# Reading a nanobody interface with a universal stress protein

The target is a universal stress protein, or possibly one domain of it, from a Peptococcaceae bacterium. The site spans helices, strands and loops, and mixes charged side chains, many of them glutamates, with aromatic ones.

Target sequence: MFHKILVATDGSENALRAARFALELWRLQPEAKVALIHVYSVTPYTSVPPEAPFLPSLEKFIEEKSRQILDNTAKILQEAGVKVETITAEGEPGRVICDYAKKHGYDHIVIGARGSGLAELLFGSVAEKVVHLASCPVAVVK

Starting nanobody: DVQLVESGGGLVQPGGSLRLSCAASESSFPFQSMAWYRQGPGEQRELVAVIRTNGITNYADSVKGRFTISRDNAKNMVYLLMSNLRPEDTAVYYCNRGGRDPWGQGTQVTVSS

The predicted pose of the binder on its target:
């Protein structure tokens, strides 16, 4: 039984399909809590010498882009009446999704099989890592 | 609902110190970069300091070496230790994440002789 569902999104078509799958899960149990998470990374800047460059315009751009991704994905759930929580998080997506789910007691992760990458892979790198690291059931949606 | 409550501001003389605190109600706090912004009289709000989830910090040149940002993820708190304060540091100080609404009320810091 699923009571608390975490949906990962990068705004891709696969992520939108993952959100639609989560909507179907919610319809089976409308008391379930549904949240969307988008993970962004500034890792290239934080892995250089002791202090990364100070880039105020980058911070604003990342926040605006992340909000756009979350809003677009959330529409699918919100238009159907789901009260969805939206979360931005920083870091490596696969690790952060799993850590967030564990820390906040999510009992189901829903993620697209592939992201917005160019290759037609069986699994994207984020989905593969989530399946590997998760401490709860994962639905990978094609 | 996200609530951000800033405190610790006040009136100080040049060269003085203050420690600002920010209480965040959002459960995602440990997974987000946090920042301090400030808005001086008649100015736009500007980014002052950032602390990443991995503890790495960045500072505007105008405050580097004088301000220290820190966080306590267990308490959902962000701090700004301000030392060697100057009149140009006079502003309302806000904590936030990436410039995202909503903003708190801020805390006034006034540095004058």
């Amino acid at each position: 039984m699923f009571h608390k569902i975490l949906v990962a999104t990068d705004g891709s078509e696969n992520a939108l399909r993952a959100a639609r799958f989560a909507l179907e899960l919610w319809r089976l149990q409308p008391e379930a809590k549904v949240a969307l998470i988008h993970v962004y990374s500034v890792t290239p800047y934080t892995s250089v010498p002791p202090e990364a460059p100070f880039l105020p315009s980058l911070e604003k751009f990342i926040e605006e882009k992340s909000r756009q991704i979350l809003d677009n994905t959330a529409k699918i759930l919100q238009e159907a009446g789901v009260k969805v929580e939206t979360i931005t998080a920083e870091g490596e997506p696969g690790r952060v999704i799993c850590d967030y789910a564990k820390k906040h007691g999510y009992d189901h992760i829903v993620i697209g099989a592939r992201g917005s990458g160019l290759a037609e892979l069986l699994f994207g790198s984020v989905a593969e890592k989530v399946v590997h690291l998760a401490s709860c059931p994962v639905a990978v949606v094609k | 609902d996200v609530q951000l409550v800033e405190s610790g501001g006040g009136l100080v003389q040049p060269g003085g110190s203050l420690r600002l605190s920010c209480a965040a109600s959002e459960s995602s706090f440990p997974f987000q970069s946090m920042a301090w912004y400030r808005q001086g009289p008649g100015e736009q709000r500007e980014l002052v300091a950032v602390i990443r989830t991995n503890g790495i910090t960045n500072y505007a040149d105008s405050v580097k070496g004088r301000f220290t940002i820190s966080r306590d993820n267990a308490k959902n708190m962000v701090y700004l230790l301000m030392s060697n304060l100057r009149p140009e540091d006079t502003a309302v100080y806000y904590c936030n994440r990436g410039g995202r609404d909503p903003w708190g009320q801020g805390t006034q810091v006034t540095v004058s002789s």

All structures and binding effects here are computed rather than measured, so they may be mistaken. Numbering is sequential along each chain and follows no antibody scheme. Mutations are always in the binder, and each variant is compared with its parent, the best design so far.

## 1. N58→Y

Q: N58 in CDR2 touches target A52 and F54 and hydrogen-bonds to the A52 backbone. What does tyrosine do here?

A: Predicted affinity falls, and the parent stays. The variant cannot be placed reliably, so a poor fit for the bulky ring is only a guess.

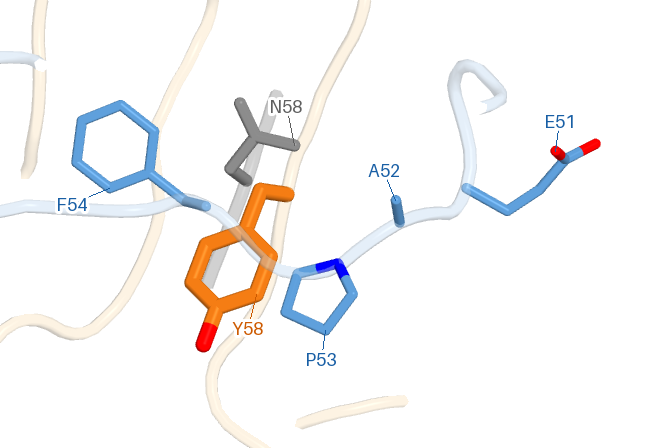
N58→Y near target A52 and F54, with the old side chain gray, the new one orange and target residues blue. Only one of the repeated predictions is pictured each time, with dashes for its possible hydrogen bonds; only those that persist from model to model count as bonds in the text.

## 2. F31→R

Q: F31 in CDR1 lies against target D99, Y100, K103 and H104, and pairs backbones with E90. How does arginine compare?

A: It scores far below the parent, with no dependable binding geometry. This patch probably prefers a ring to a flexible, charged chain.

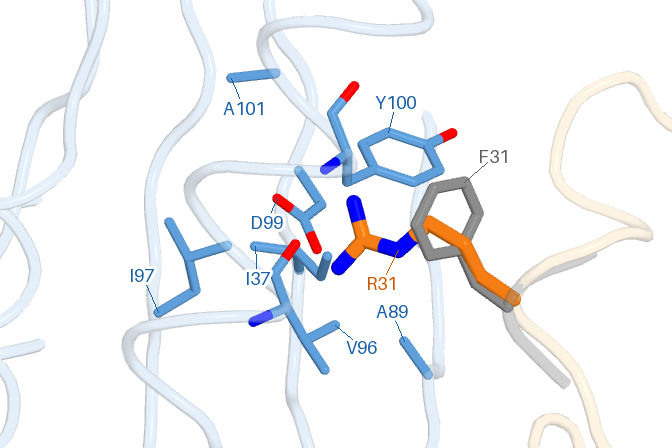
F31→R overlaid on the parent's pose, near target V96, D99 and Y100.

## 3. Y59→R

Q: Y59 in CDR2 only grazes target F54. What follows from arginine?

A: Predicted affinity is essentially unchanged, and the parent stays. Arginine also just brushes F54, suggesting a peripheral position.

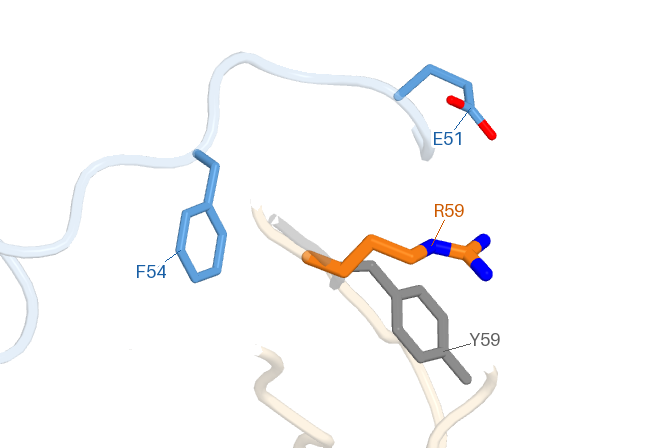
Y59→R beside target E51 and F54.

## 4. S28→A/R52→L/G98→T

Q: S28 touches target Y100, R52 meets target V42 and forms salt bridges with E59 and E90, and G98 skims target E59, K60 and E63. What if they become alanine, leucine and threonine?

A: Predicted affinity falls sharply, and no trustworthy complex emerges. Leucine cannot form salt bridges, a plausible cause, though the mutations are not separated.

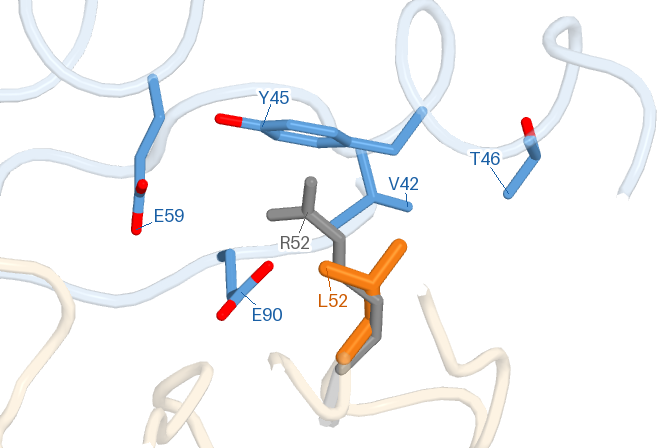
R52→L near target V42, E59 and E90.

## 5. F31→Y/N58→Q/G99→F

Q: F31 rests on the target helix around Y100, N58 touches target A52 and F54, and G99 in CDR3 has no steady partner. How do tyrosine, glutamine and phenylalanine fare?

A: The trio is predicted to boost binding and becomes the parent. Y31 keeps a ring on target Y100 and adds a hydrogen bond to D99. Q58 retains target F54 but loses the A52 bond, F99 reaches target K60, and binder R97 pairs with target E63. Added hydrogen bonding and packing may help, but no single mutation can take the credit.

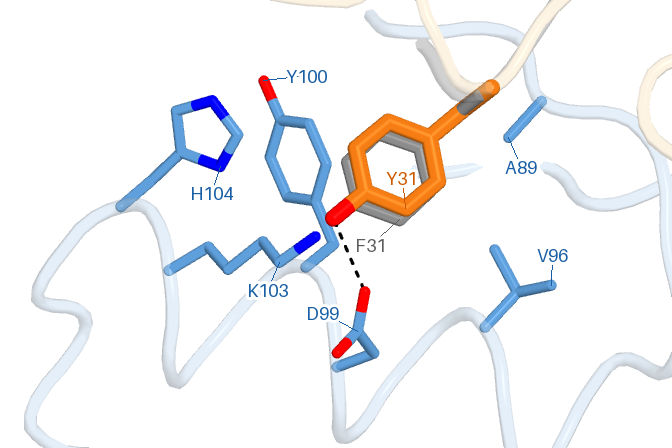
F31→Y among target A89, D99, Y100 and H104.

## 6. N54→Y

Q: N54 in CDR2 makes no lasting target contact. What does a larger tyrosine bring?

A: The variant scores below the parent. Y54 hardly reaches target E90, while binder T53 loses a hydrogen bond to it. The ring may disturb its neighbor for little return.

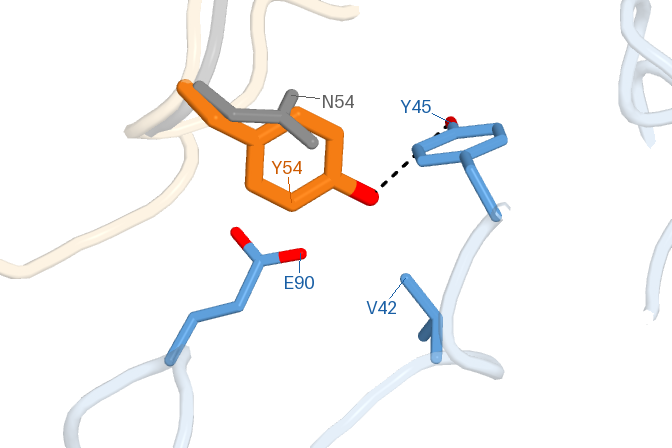
N54→Y near target V42, Y45 and E90.

## 7. V50→D/Q58→M/F99→D

Q: V50 grazes target F54, Q58 leans on it, and F99 touches target K60. What happens with methionine at 58 and aspartates at the other two?

A: Predicted affinity falls steeply, leaving no reliable structure. Repulsion from the target's glutamates is a reasonable suspicion, although the loss of the F99 ring could also matter.

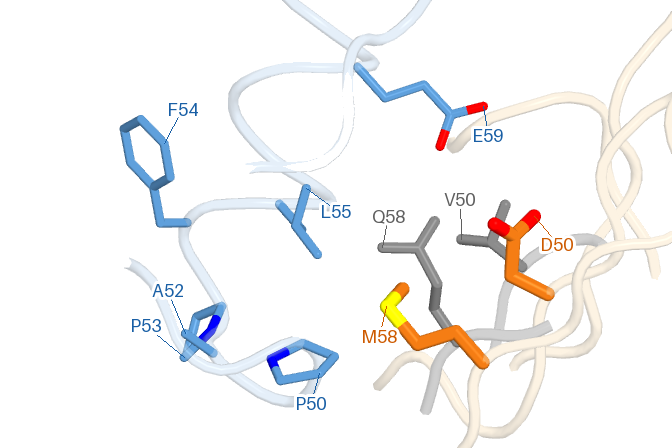
V50→D/Q58→M near target P53, F54 and E59.

## 8. S33→R/R52→K/Y59→I

Q: S33 in CDR1 hydrogen-bonds to target E90, R52 engages target V42, E59 and E90, and Y59 brushes target F54. How do arginine, lysine and isoleucine compare?

A: They are predicted to diminish binding. R33 meets target Y40 and forms salt bridges with E59 and E63, while K52 keeps the old bridges. However, the binder shifts, and its CDR3 loses contacts with target K60 and E63. That may offset the gains, but the responsible mutation is unclear.

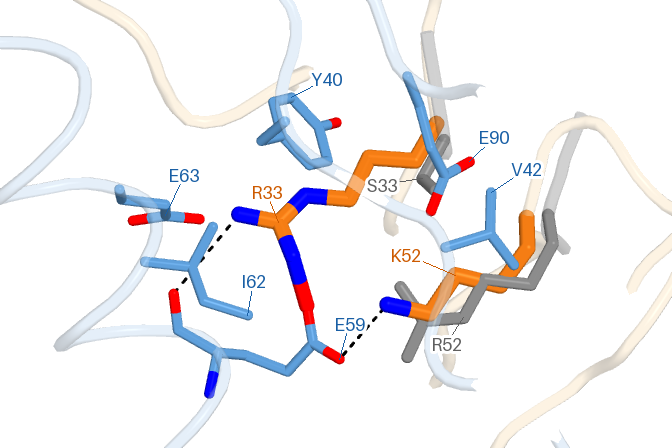
S33→R/R52→K among target Y40, E59, E63 and E90.

## 9. T53→S/Y59→M/R100→D

Q: T53 touches and hydrogen-bonds to target E90, Y59 skims target F54, and R100 forms a salt bridge with target E63. What do serine, methionine and aspartate do?

A: Predicted affinity falls. S53 keeps the hydrogen bonds but not the packing, M59 stays peripheral, and D100 pairs with target R67. The binder moves, and its Y31 loses the bond to target D99. The charge reversal may drive this, though it is not isolated.

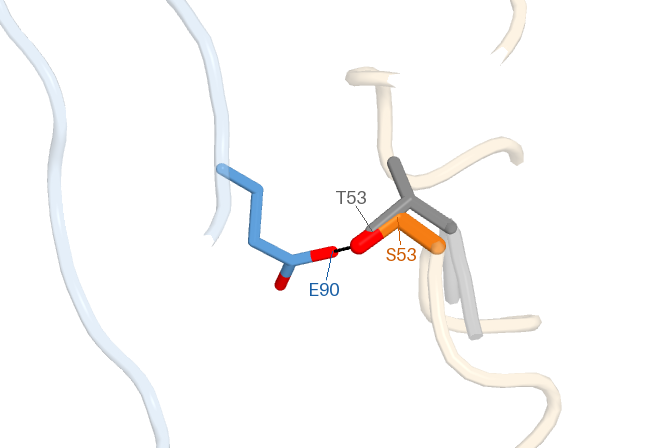
T53→S beside target E90.

## 10. Y31→H

Q: Y31 sits against target A89, D99 and Y100 and hydrogen-bonds to D99. What about histidine's ring?

A: It scores far below the parent. H31 keeps the backbone pairing with target E90 and touches V96, but gives up A89, D99 and Y100. A smaller, more polar ring apparently cannot cover this patch as phenylalanine or tyrosine does.

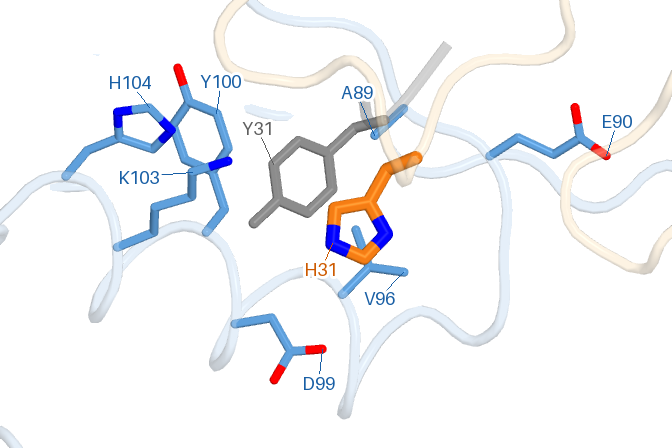
Y31→H among target E90, V96, D99 and Y100.

## 11. R100→E

Q: R100 in CDR3 lies along target E63 in a salt bridge. What does glutamate do here?

A: Predicted affinity falls a long way. E100 sits near the like-charged target E64, the binder shifts, and its T53 loses a backbone hydrogen bond to target E90. Repulsion is the likely reason, consistent with the earlier aspartate variant.

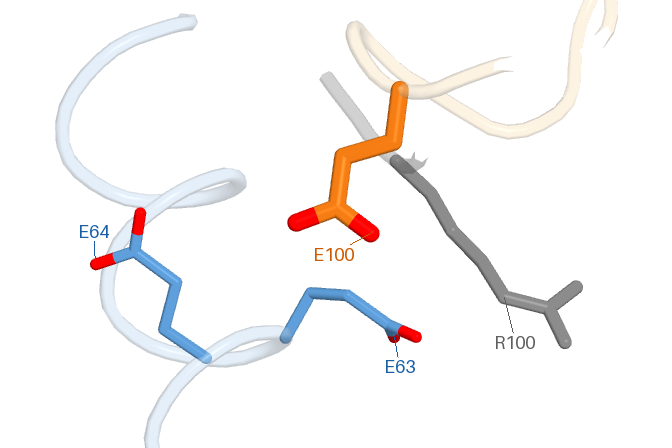
R100→E near target E63 and E64.

## 12. S33→K

Q: S33 hydrogen-bonds to target E90. How does lysine fare, with binder R52 left in place?

A: Predicted affinity rises, making this the parent. K33 forms salt bridges with target E59 and E63, and binder I56 reaches target T46, although binder R97 loses its bridge to E63. Lysine seems to suit this acidic cluster. Arginine reached it too, but came with other mutations, so the two cannot be compared cleanly.

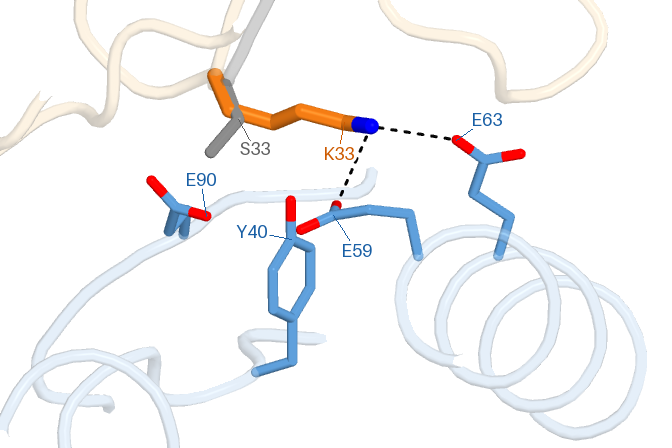
S33→K among target Y40, E59, E63 and E90.

## 13. Q32→N

Q: Q32 in CDR1 hydrogen-bonds to the backbone of target T88. What if its side chain is one carbon shorter?

A: The variant scores above the parent and replaces it. N32 keeps that bond and adds others to target Y40 and T88. Binder K33 gains packing and a backbone hydrogen bond with Y40, and binder R97 bonds to T88. The shorter amide probably lets the loop settle against the target's strands.

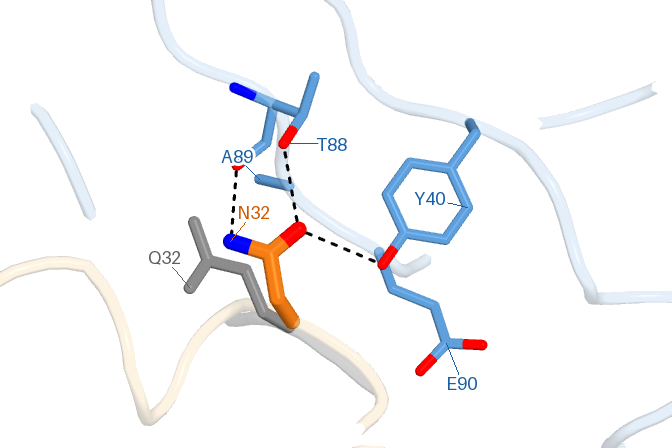
Q32→N beside target Y40 and T88.

## 14. V50→R

Q: V50 in CDR2 makes only glancing contact with target F54. What does arginine change?

A: It is predicted to diminish binding. R50 touches target E59 without a salt bridge, while binder framework residue L47 loses target P56 and E59. The long side chain may displace useful packing.

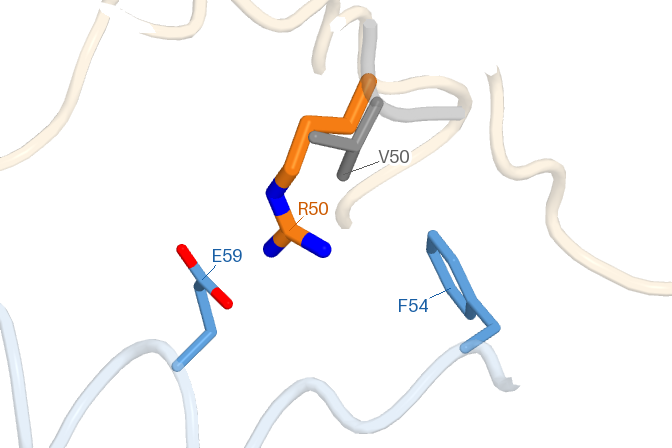
V50→R near target F54 and E59.

## 15. S27→H

Q: S27 in CDR1 is just within reach of target H104. How does histidine compare?

A: It scores about level with the parent and is not kept. H27 makes a backbone hydrogen bond to H104, while binder T53 loses packing against target E90. These small changes may cancel.

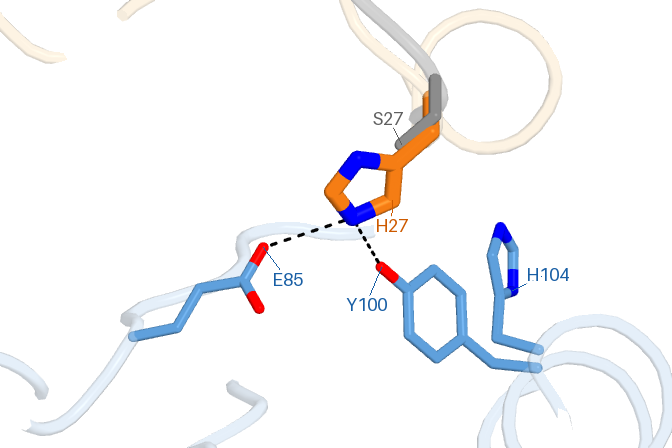
S27→H near target E85, Y100 and H104.

## 16. F99→G

Q: F99 now nestles against target Y40, E63, S66 and T88. What happens on returning to glycine?

A: Predicted affinity falls sharply. G99 merely brushes E63, and binder N32 and K33 lose their hydrogen bonds to target Y40. The ring appears both to fill space and to support the CDR1 contacts.

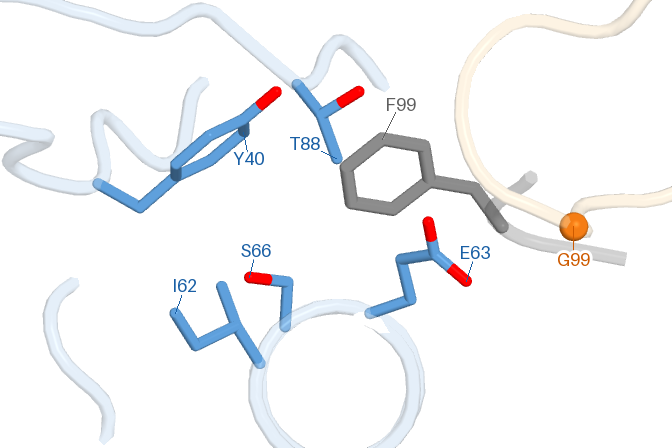
F99→G among target Y40, E63, S66 and T88.

## 17. G98→Q

Q: G98 in CDR3 lightly touches target E63. What does a glutamine side chain bring?

A: The variant scores far below the parent. Q98 rests against E63, but binder T53, Q58 and A60 lose contacts with target E90, P53 and F54, respectively. Glycine may allow a loop shape that seats the whole binder, which would also fit the earlier threonine variant.

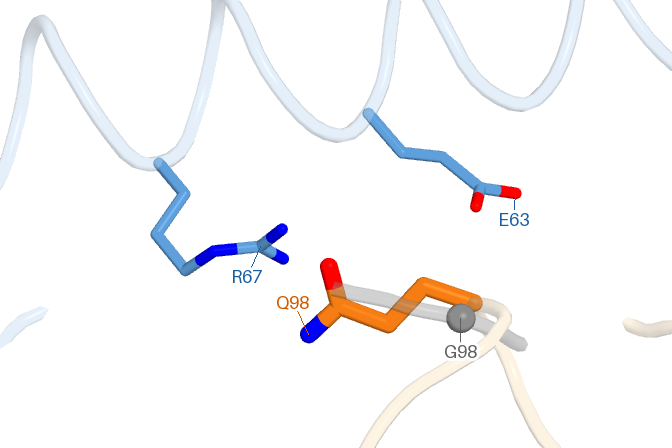
G98→Q near target E63 and R67.

## The resulting design

The best design is variant 13, which carries F31→Y/Q32→N/S33→K/N58→Q/G99→F. Its predicted affinity is far above that of the start, and its interface is modelled with confidence.

Final nanobody: DVQLVESGGGLVQPGGSLRLSCAASESSFPYNKMAWYRQGPGEQRELVAVIRTNGITQYADSVKGRFTISRDNAKNMVYLLMSNLRPEDTAVYYCNRGFRDPWGQGTQVTVSS

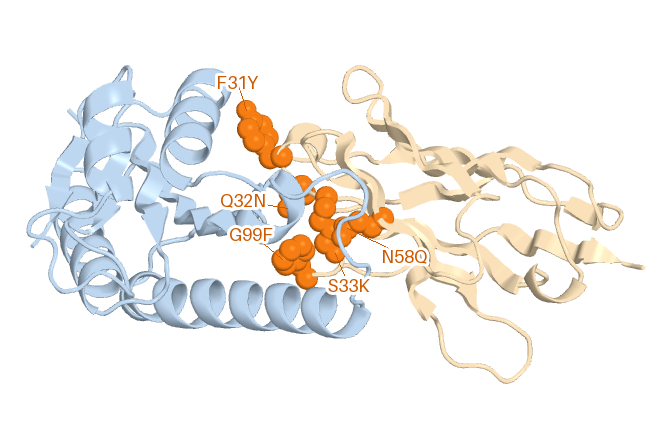
The final complex, with the target pale blue, the binder pale orange and the side chains that differ from the start as orange spheres.

## What this target wants

The predictions favor large aromatic rings at binder positions 31 and 99: tyrosine against target D99 and Y100, and phenylalanine against target Y40, E63, S66 and T88. At binder position 32, they favor a short amide that hydrogen-bonds to target Y40 and T88.

They also favor well-placed positive charge. Binder K33 and R52 engage the target's E59, E63 and E90 cluster, with binder T53 hydrogen-bonding to E90, while binder R100 ends up paired with target E64 and D71. Binder L47, Q58 and A60 hold the target loop around P53 and F54.

The predictions disfavor arginine or histidine at binder position 31, glycine at 99, an acid at 100, tyrosine at 54 or 58, and the replacements tried for G98. Positive charge alone is not enough, as arginine at 50 and 59 shows: it is favored where it forms salt bridges and leaves the binder well seated.